Side-chain substitutions in a minibinder against ribonuclease VapC

The target was the bacterial ribonuclease VapC.

Target sequence: MIVLDTSAVVALLRGEDDAPHMARAIADADGCILSAVSHLEAAMVLTGRSGAGAAEDLDALIERVGIEVVPFDRRQSELARDAFLRFGKGRHPAALNFGDCAAYALAAGRGLPLLFKGNDFSQSDIQAVLVPDS

Starting binder sequence: SEERKIAKKVISAAKELIEELPYAKNLFLPAIDLVAILKDLRKLNRKKGEEFLKEILDAWADYVSGKISDEEFREAIKKIAKAALKFVKEEYGQ

The predicted pose of the binder on its target:
């Protein structure tokens, strides 16, 4: 079971150079969950870059992979607040923004590894999904 | 049995993918759909599932790097999906 960050979903749907890495992580996982905050963020990013049809592609990805979209609740809000205080933009080199803190909260709250692109989370204490190179 | 349920799911999903593939505008959707199918196939046969997964992931890497065209990637997805379908039908099929 793994948590998908917005950056992993965007990489898959836009065909970024690490999309095969993200696809392998999904294949090796027992299941995938996505914060409702990350779902909205991905929809906004994809629509802004690729137009209105991109939100349909996101929903298709969720259905085909069987991604569970998890509601954002009070406990996650408290965990996200704590993540911001420890690793947030303007406070720490990890510079976690609003969406990052929501993905962090889901992963940390469930004790699950996070699948992400880039360096933001790697400077936090989150457990990262590890994909063996072939 | 659980094996039979998984085989039926793989067969049905592979057939749908092959039928829809000519009309796909975003090839990453059928590619990820195939990865999901092959994840289930790996539950039936680990070695074959892994072989097919390597094939699609290698083709995907070639596609995003620009080594193969849209049509070459579409053909790779189709070829792998058809091979996976044939394998499951012959080994576990109806």
């Amino acid at each position: 079971m793994i948590v998908l960050d917005t950056s992993a979903v965007v990489a898959l749907l836009r065909g970024e150079d690490d999309a095969p890495h993200m696809a392998r992580a999904i294949a090796d996982a027992d299941g995938c969950i996505l914060s409702a905050v990350s779902h909205l963020e991905a929809a906004m990013v994809l629509t802004g870059r690729s137009g209105a049809g991109a939100a349909e592609d996101l929903d298709a990805l969720i259905e085909r992979v069987g991604i569970e979209v998890v509601p954002f609740d009070r406990r996650q809000s408290e965990l996200a607040r704590d993540a911001f205080l420890r690793f947030g933009k303007g406070r720490h080199p990890a510079a976690l923004n609003f969406g990052d803190c929501a993905a962090y909260a889901l992963a940390a709250g469930r004790g699950l590894p996070l699948l992400f692109k880039g360096n933001d989370f790697s400077q936090s204490d989150i457990q990262a999904v590890l994909v063996p190179d072939s | 049995s659980e094996e039979r349920k998984i085989a039926k799911k793989v067969i049905s999903a592979a057939k749908e993918l092959i039928e829809e593939l000519p009309y796909a505008k975003n090839l990453f959707l059928p590619a990820i759909d195939l990865v999901a199918i092959l994840k289930d196939l790996r539950k039936l046969n680990r070695k074959k599932g892994e072989e097919f997964l390597k094939e699609i992931l290698d083709a995907w890497a070639d596609y995003v790097s620009g080594k193969i065209s849209d049509e070459e990637f579409r053909e790779a997805i189709k070829k792998i999906a058809k091979a996976a379908l044939k394998f499951v039908k012959e080994e576990y099929g109806q």

All structures and binding outcomes described here were predicted by computer, not measured.

1. The first mutant carried P30M, in the binder's second helix, where Pro30 only grazed target Arg64. In the modelled complex, it bound more favorably than the starting design and became the running best. Met30 made no more contact than proline had, but binder Glu20 gained a salt bridge to Arg64, and binder Leu57 exchanged target Pro20 for Ala23. The benefit was probably indirect, perhaps a small adjustment of the helix.

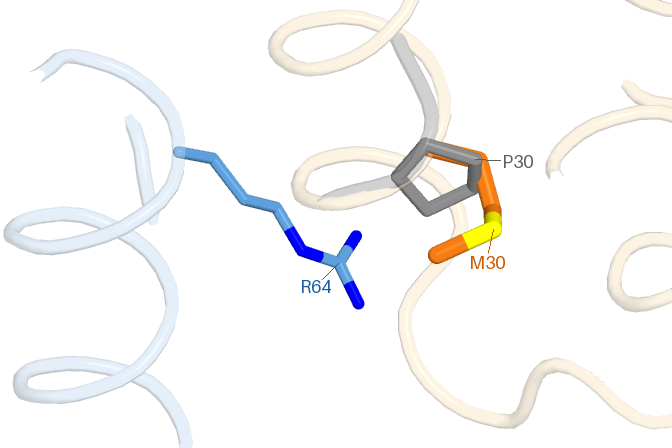
P30M beside target Arg64, with the old side chain in gray, the new one in orange and the target residue in blue. Dashes in these pictures mark polar contacts in a single prediction; some don't hold up in repeat predictions, and the text doesn't count them.

2. D33P replaced binder Asp33, which lay against target Arg64 from the second helix. If tested, this mutant should come out far behind the running best, and it was dropped. Pro33 still met Arg64, but binder Asn26 lost its hydrogen bond to target Asp57, and binder Leu29 left target Ala60 and Leu61. Proline cannot donate a backbone hydrogen bond and probably distorted the helix.

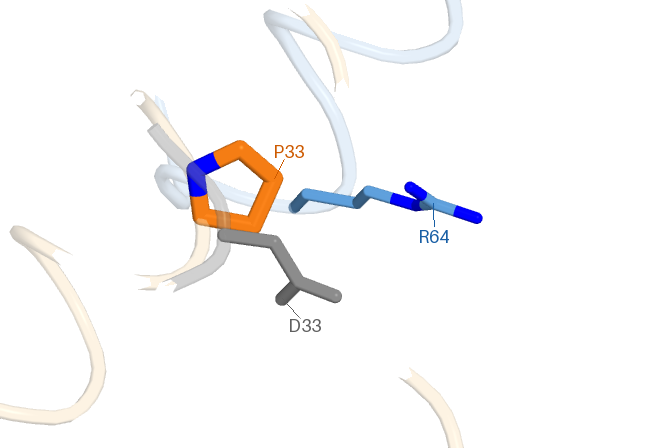
D33P beside target Arg64.

3. W60H changed a third-helix tryptophan that contacted target Leu12, Ala19, Pro20 and Ala23. The predicted consequence was strengthened binding, and the substitution was kept. His60 retained only Ala19 and Pro20, while binder Lys39 gained packing against target Ile26. Binder Arg42 no longer sat near the like charge of target Arg24, although salt bridges to target Arg24 and Asp28 also disappeared. These mixed changes did not clearly explain the gain.

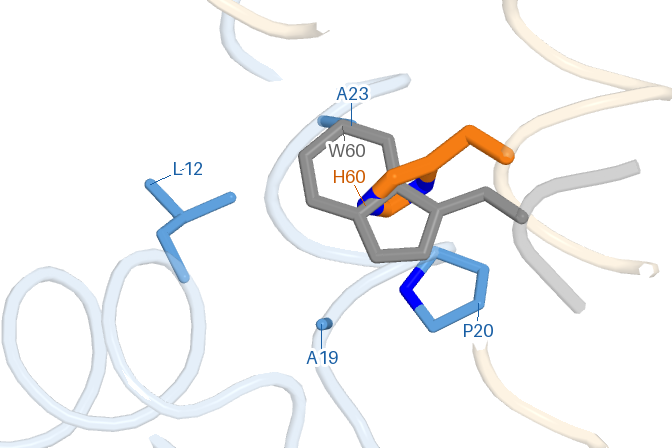
W60H with target Leu12, Ala19, Pro20 and Ala23.

4. R42K+L53D altered binder Arg42, which hydrogen-bonded to the backbone of target Ala27 from the second helix, and Leu53, which brushed the same alanine from the third. Predicted recognition of the target was far poorer, and neither substitution was kept. Lys42 preserved the hydrogen bond and Asp53 the slight contact, but binder Lys39 lost its hold on target Ile26. Placing a charge at a hydrophobic position may have been costly, although L53D was not examined alone.

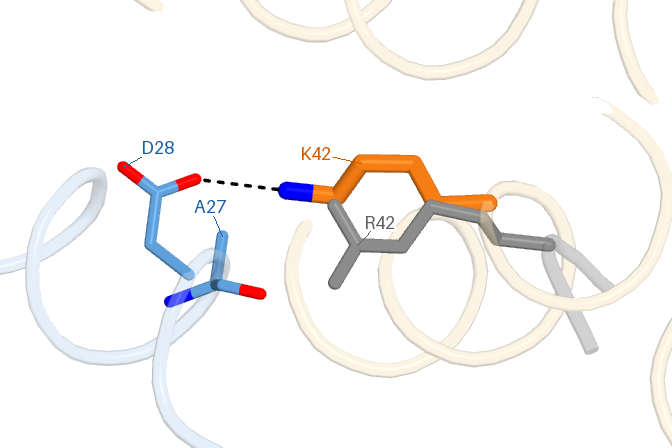
R42K with target Ala27 and Asp28.

5. V64H replaced a third-helix valine that rested on target Pro20. In simulations of the complex, the mutant was predicted to bind less favorably than the running best and was set aside. His64 hydrogen-bonded to the backbone of target Gly15 and Glu16 and also touched Asp17 and Pro20. However, binder Phe28 lost target Leu13, and binder Ala61 lost Pro20. The added polar contacts apparently did not repay the lost packing and the cost of displacing water.

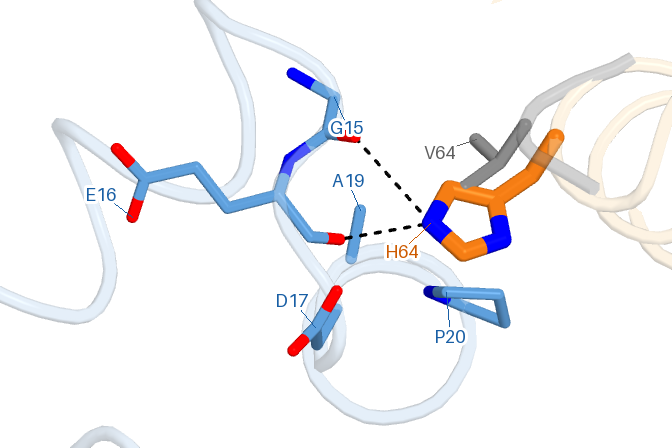
V64H with target Gly15, Glu16, Asp17, Ala19 and Pro20.

6. F28N+D33T changed the second helix, where Phe28 lay against target Leu13, Arg14 and Gly15, and Asp33 by now formed a salt bridge with target Arg64. The mutant was expected to come out ahead of the running best, and both substitutions were carried forward. Asn28 only skimmed the target, Thr33 hydrogen-bonded to Arg64, and binder Ile32 gained target Ile26, while binder His60 lost target Pro20. The helix may have seated better, but neither substitution could be credited alone.

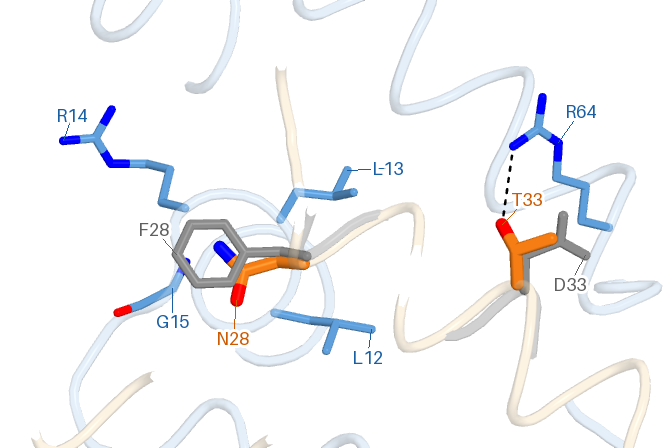
F28N+D33T with target Leu12, Leu13, Arg14, Gly15 and Arg64.

7. H60W returned tryptophan to the third helix, where His60 touched only target Ala19. The computed consequence was preserved binding, so histidine stayed. Trp60 reached target Leu12, Ala19, Pro20 and Ala23, but binder Ile32 lost target Leu12 and Ile26, and binder Val35 lost target Ala27. The larger ring seemed to gain its contacts at the expense of the second helix.

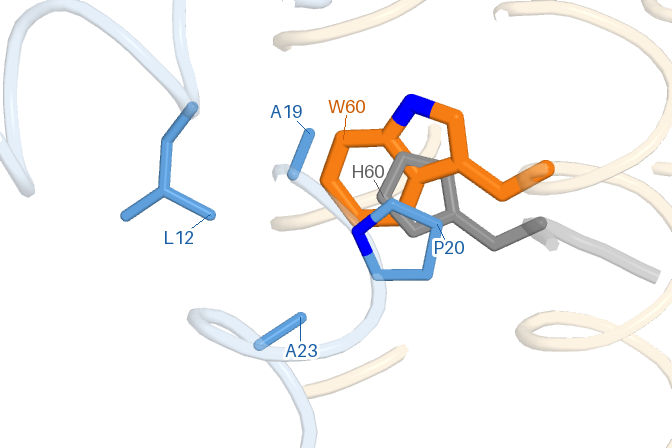
H60W with target Leu12, Ala19, Pro20 and Ala23.

8. E55Q+H60W again replaced binder His60 beside target Ala19, together with Glu55, a third-helix residue without lasting target contact. Modelled recognition was intact but no better, and the running best stood. Gln55 stayed off the interface, while Trp60 met target Ala19, Pro20 and Ala23. Binder Ile32 and Val35 lost the same contacts as in the previous mutant, suggesting a similar trade.

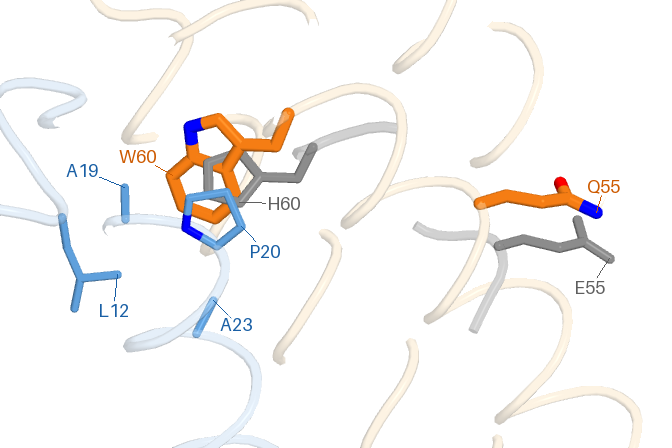
E55Q+H60W with target Leu12, Ala19, Pro20 and Ala23.

9. L53V shortened binder Leu53, which made only glancing contact with target Ala27. In the modelled complex, the mutant bound about as favorably as the running best and was not adopted. Val53 kept that light contact, although binder Lys39 lost its packing against target Ile26. A smaller hydrophobic side chain appeared sufficient at this edge of the interface.

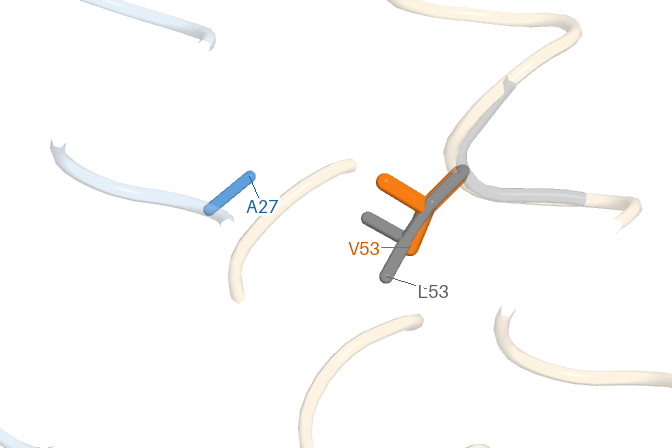
L53V beside target Ala27.

10. K79R+Q94N altered binder Lys79 in the fourth helix and Gln94 at the chain's end, neither in steady contact with the target. If tested, this mutant should be about level with the running best, which was retained. The new residues also stayed clear of the target, so these conservative substitutions probably had little to influence.

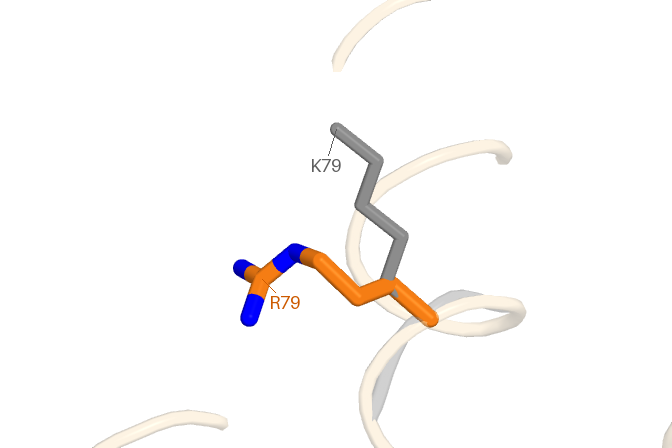
K79R, with no target residue close enough to be drawn.

11. I32L+K39M changed the second helix. Binder Ile32 nestled among target Leu12, Ala23, Ile26 and Leu61, while binder Lys39 lay along target Ile26 and Ala27 and hydrogen-bonded to the backbone of Ile26 and Ala29. Predicted binding was essentially preserved, and the pair was not carried forward. Leu32 lost Ile26, and Met39 kept the packing without the hydrogen bonds. New contacts elsewhere, including binder Ala36 with target Val65, may have compensated.

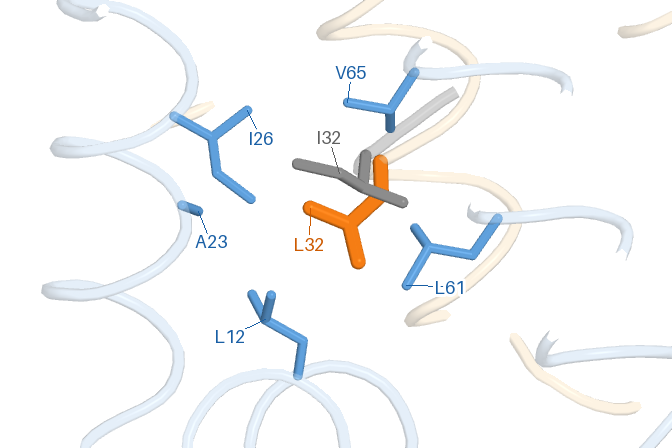
I32L with target Leu12, Ala23, Ile26, Leu61 and Val65.

12. L57Q+H60V changed the third helix, where Leu57 contacted target Ala23, Arg24 and Ala27, and His60 met target Ala19. Computed recognition was far poorer, and the mutant was discarded. The binder shifted on the target, with Gln57 hydrogen-bonding to the Ala27 backbone and Val60 meeting Arg24. Binder Asn26 lost its hydrogen bonds to target Leu13 and Asp57. Removing a hydrophobic anchor at position 57 was a plausible cause, but H60V could also have contributed.

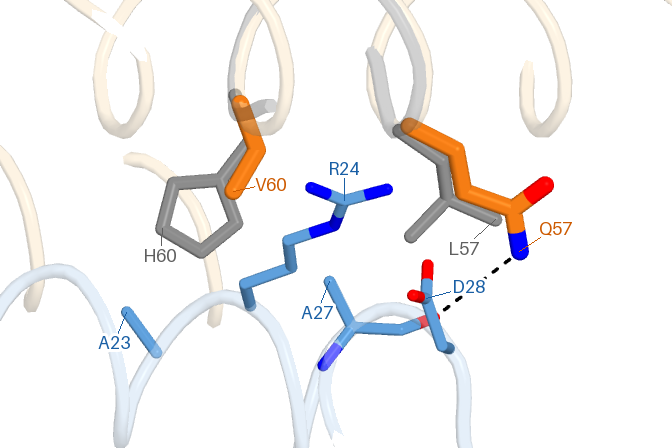
L57Q+H60V with target Ala23, Arg24, Ala27 and Asp28, the old binder laid onto the new pose.

13. A14S added a hydroxyl to binder Ala14, a first-helix residue with no persistent target contact. In simulations, the mutant was predicted to bind about as favorably as the running best, which remained unchanged. Ser14 likewise stayed out of the interface, the likely reason it mattered so little.

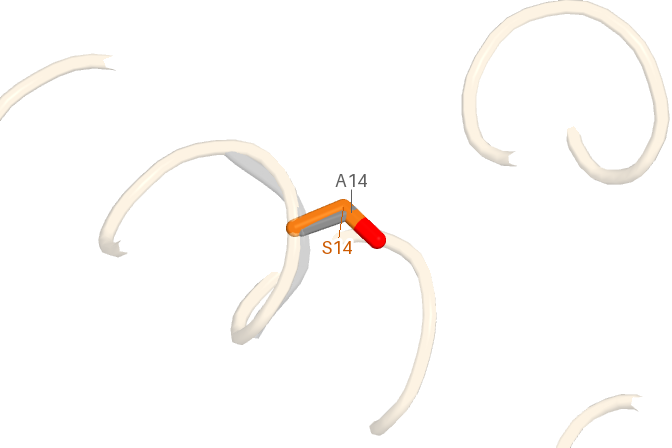
A14S, with no target residue near enough to be shown.

14. N28Y+A36Q enlarged second-helix residues Asn28, which skimmed target Leu12 through Gly15, and Ala36, which lightly touched target Arg64 and Val65. The mutant was predicted to fall far behind the running best and was dropped. Tyr28 reached target Leu12, Ala19, Pro20 and Ala23, and Gln36 pressed against Val65. Meanwhile, binder Leu29 lost target Leu13, binder Thr33 its hydrogen bond to Arg64, and binder Lys39 its packing against target Ile26. Bulk at either position may have unseated the helix.

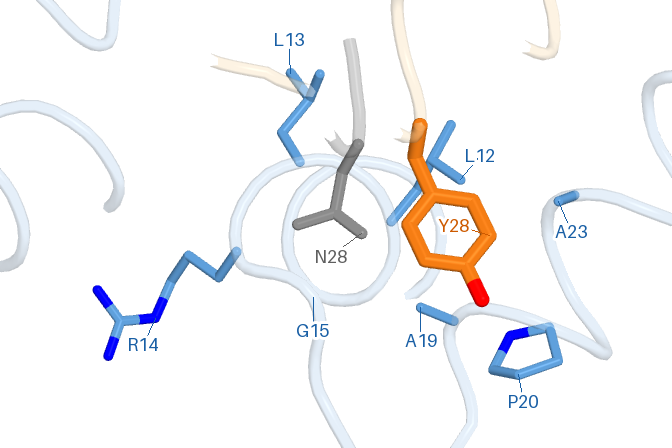
N28Y with target Leu12 through Gly15, Ala19, Pro20 and Ala23.

15. E20R reversed the charge of binder Glu20, which formed a salt bridge from the first helix to target Arg64. The modelled consequence was preserved binding, and glutamate was retained. Arg20 put a positive charge near Arg64 without evident penalty, perhaps because water screened these flexible side chains.

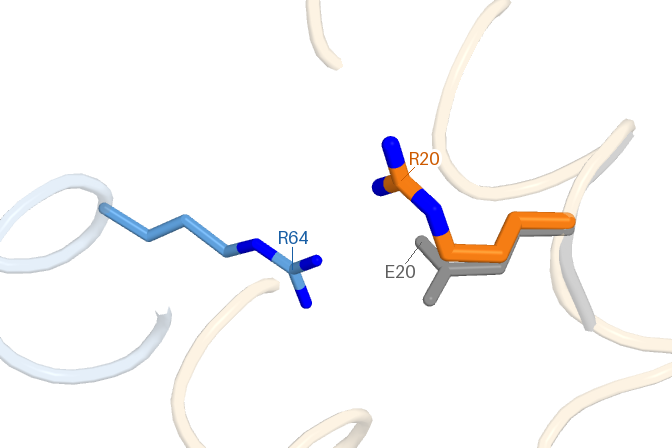
E20R beside target Arg64.

16. K39S+L53F replaced binder Lys39, which engaged target Ile26, Ala27 and Ala29, and binder Leu53, at the fringe of Ala27. Predicted recognition was poorer, and the running best stood. Ser39 lost the backbone hydrogen bonds and scarcely reached Ala27, while Phe53 settled against it. Binder Ile32 lost target Leu12 and Ile26, and binder Leu57 lost target Ala23. The short serine, the bulky ring or both may have loosened the central packing.

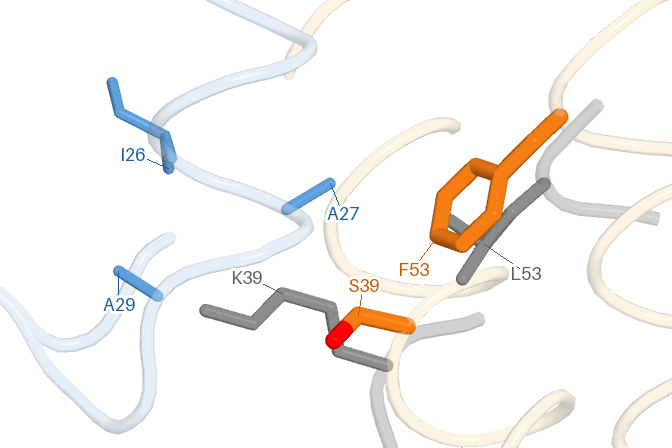
K39S+L53F with target Ile26, Ala27 and Ala29.

The best design overall was mutant 6, which carried F28N+P30M+D33T+W60H. It was predicted to bind far better than the starting design, and its interface was modelled with confidence.

Final binder sequence: SEERKIAKKVISAAKELIEELPYAKNLNLMAITLVAILKDLRKLNRKKGEEFLKEILDAHADYVSGKISDEEFREAIKKIAKAALKFVKEEYGQ

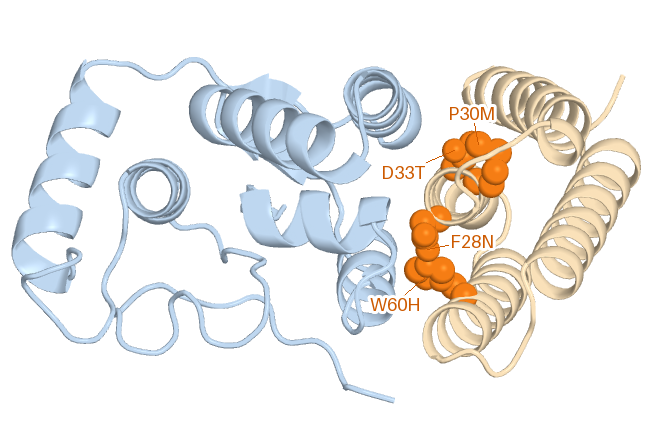
The final complex, with the target in pale blue, the binder in pale orange and the side chains that differ from the start as orange spheres.

The predictions favored a binder that laid medium-sized hydrophobic side chains from its second and third helices against the target's helices. Binder Leu29 and Ile32 covered the patch around target Leu12, Leu13, Ile26 and Leu61. Binder Val35 and Leu57 met target Ala27, and binder Ala61 and Val64 met target Pro20. Around this core, binder Asn26 hydrogen-bonded to target Leu13 and Asp57, binder Thr33 to target Arg64, and binder Lys39 and Arg42 to the target backbone near Ala27, while binder Asp58 paired with target Arg24.

On the binder, the models preferred methionine to proline at position 30, valine to histidine at 64, and the compact polar pair Asn28 and Thr33. Histidine matched or bettered tryptophan at 60, and leucine or valine served at 53. Combined substitutions suggested an aliphatic residue at 32 and a long side chain, not necessarily charged, at 39. The charge at 20 mattered little.

The predictions argued against proline at 33 and, less certainly because they came in pairs of substitutions, against added bulk at 28 and 36, aspartate or phenylalanine at 53, serine at 39, and glutamine at 57 with valine at 60. Extra contacts from a larger side chain brought no predicted gain when they displaced existing packing.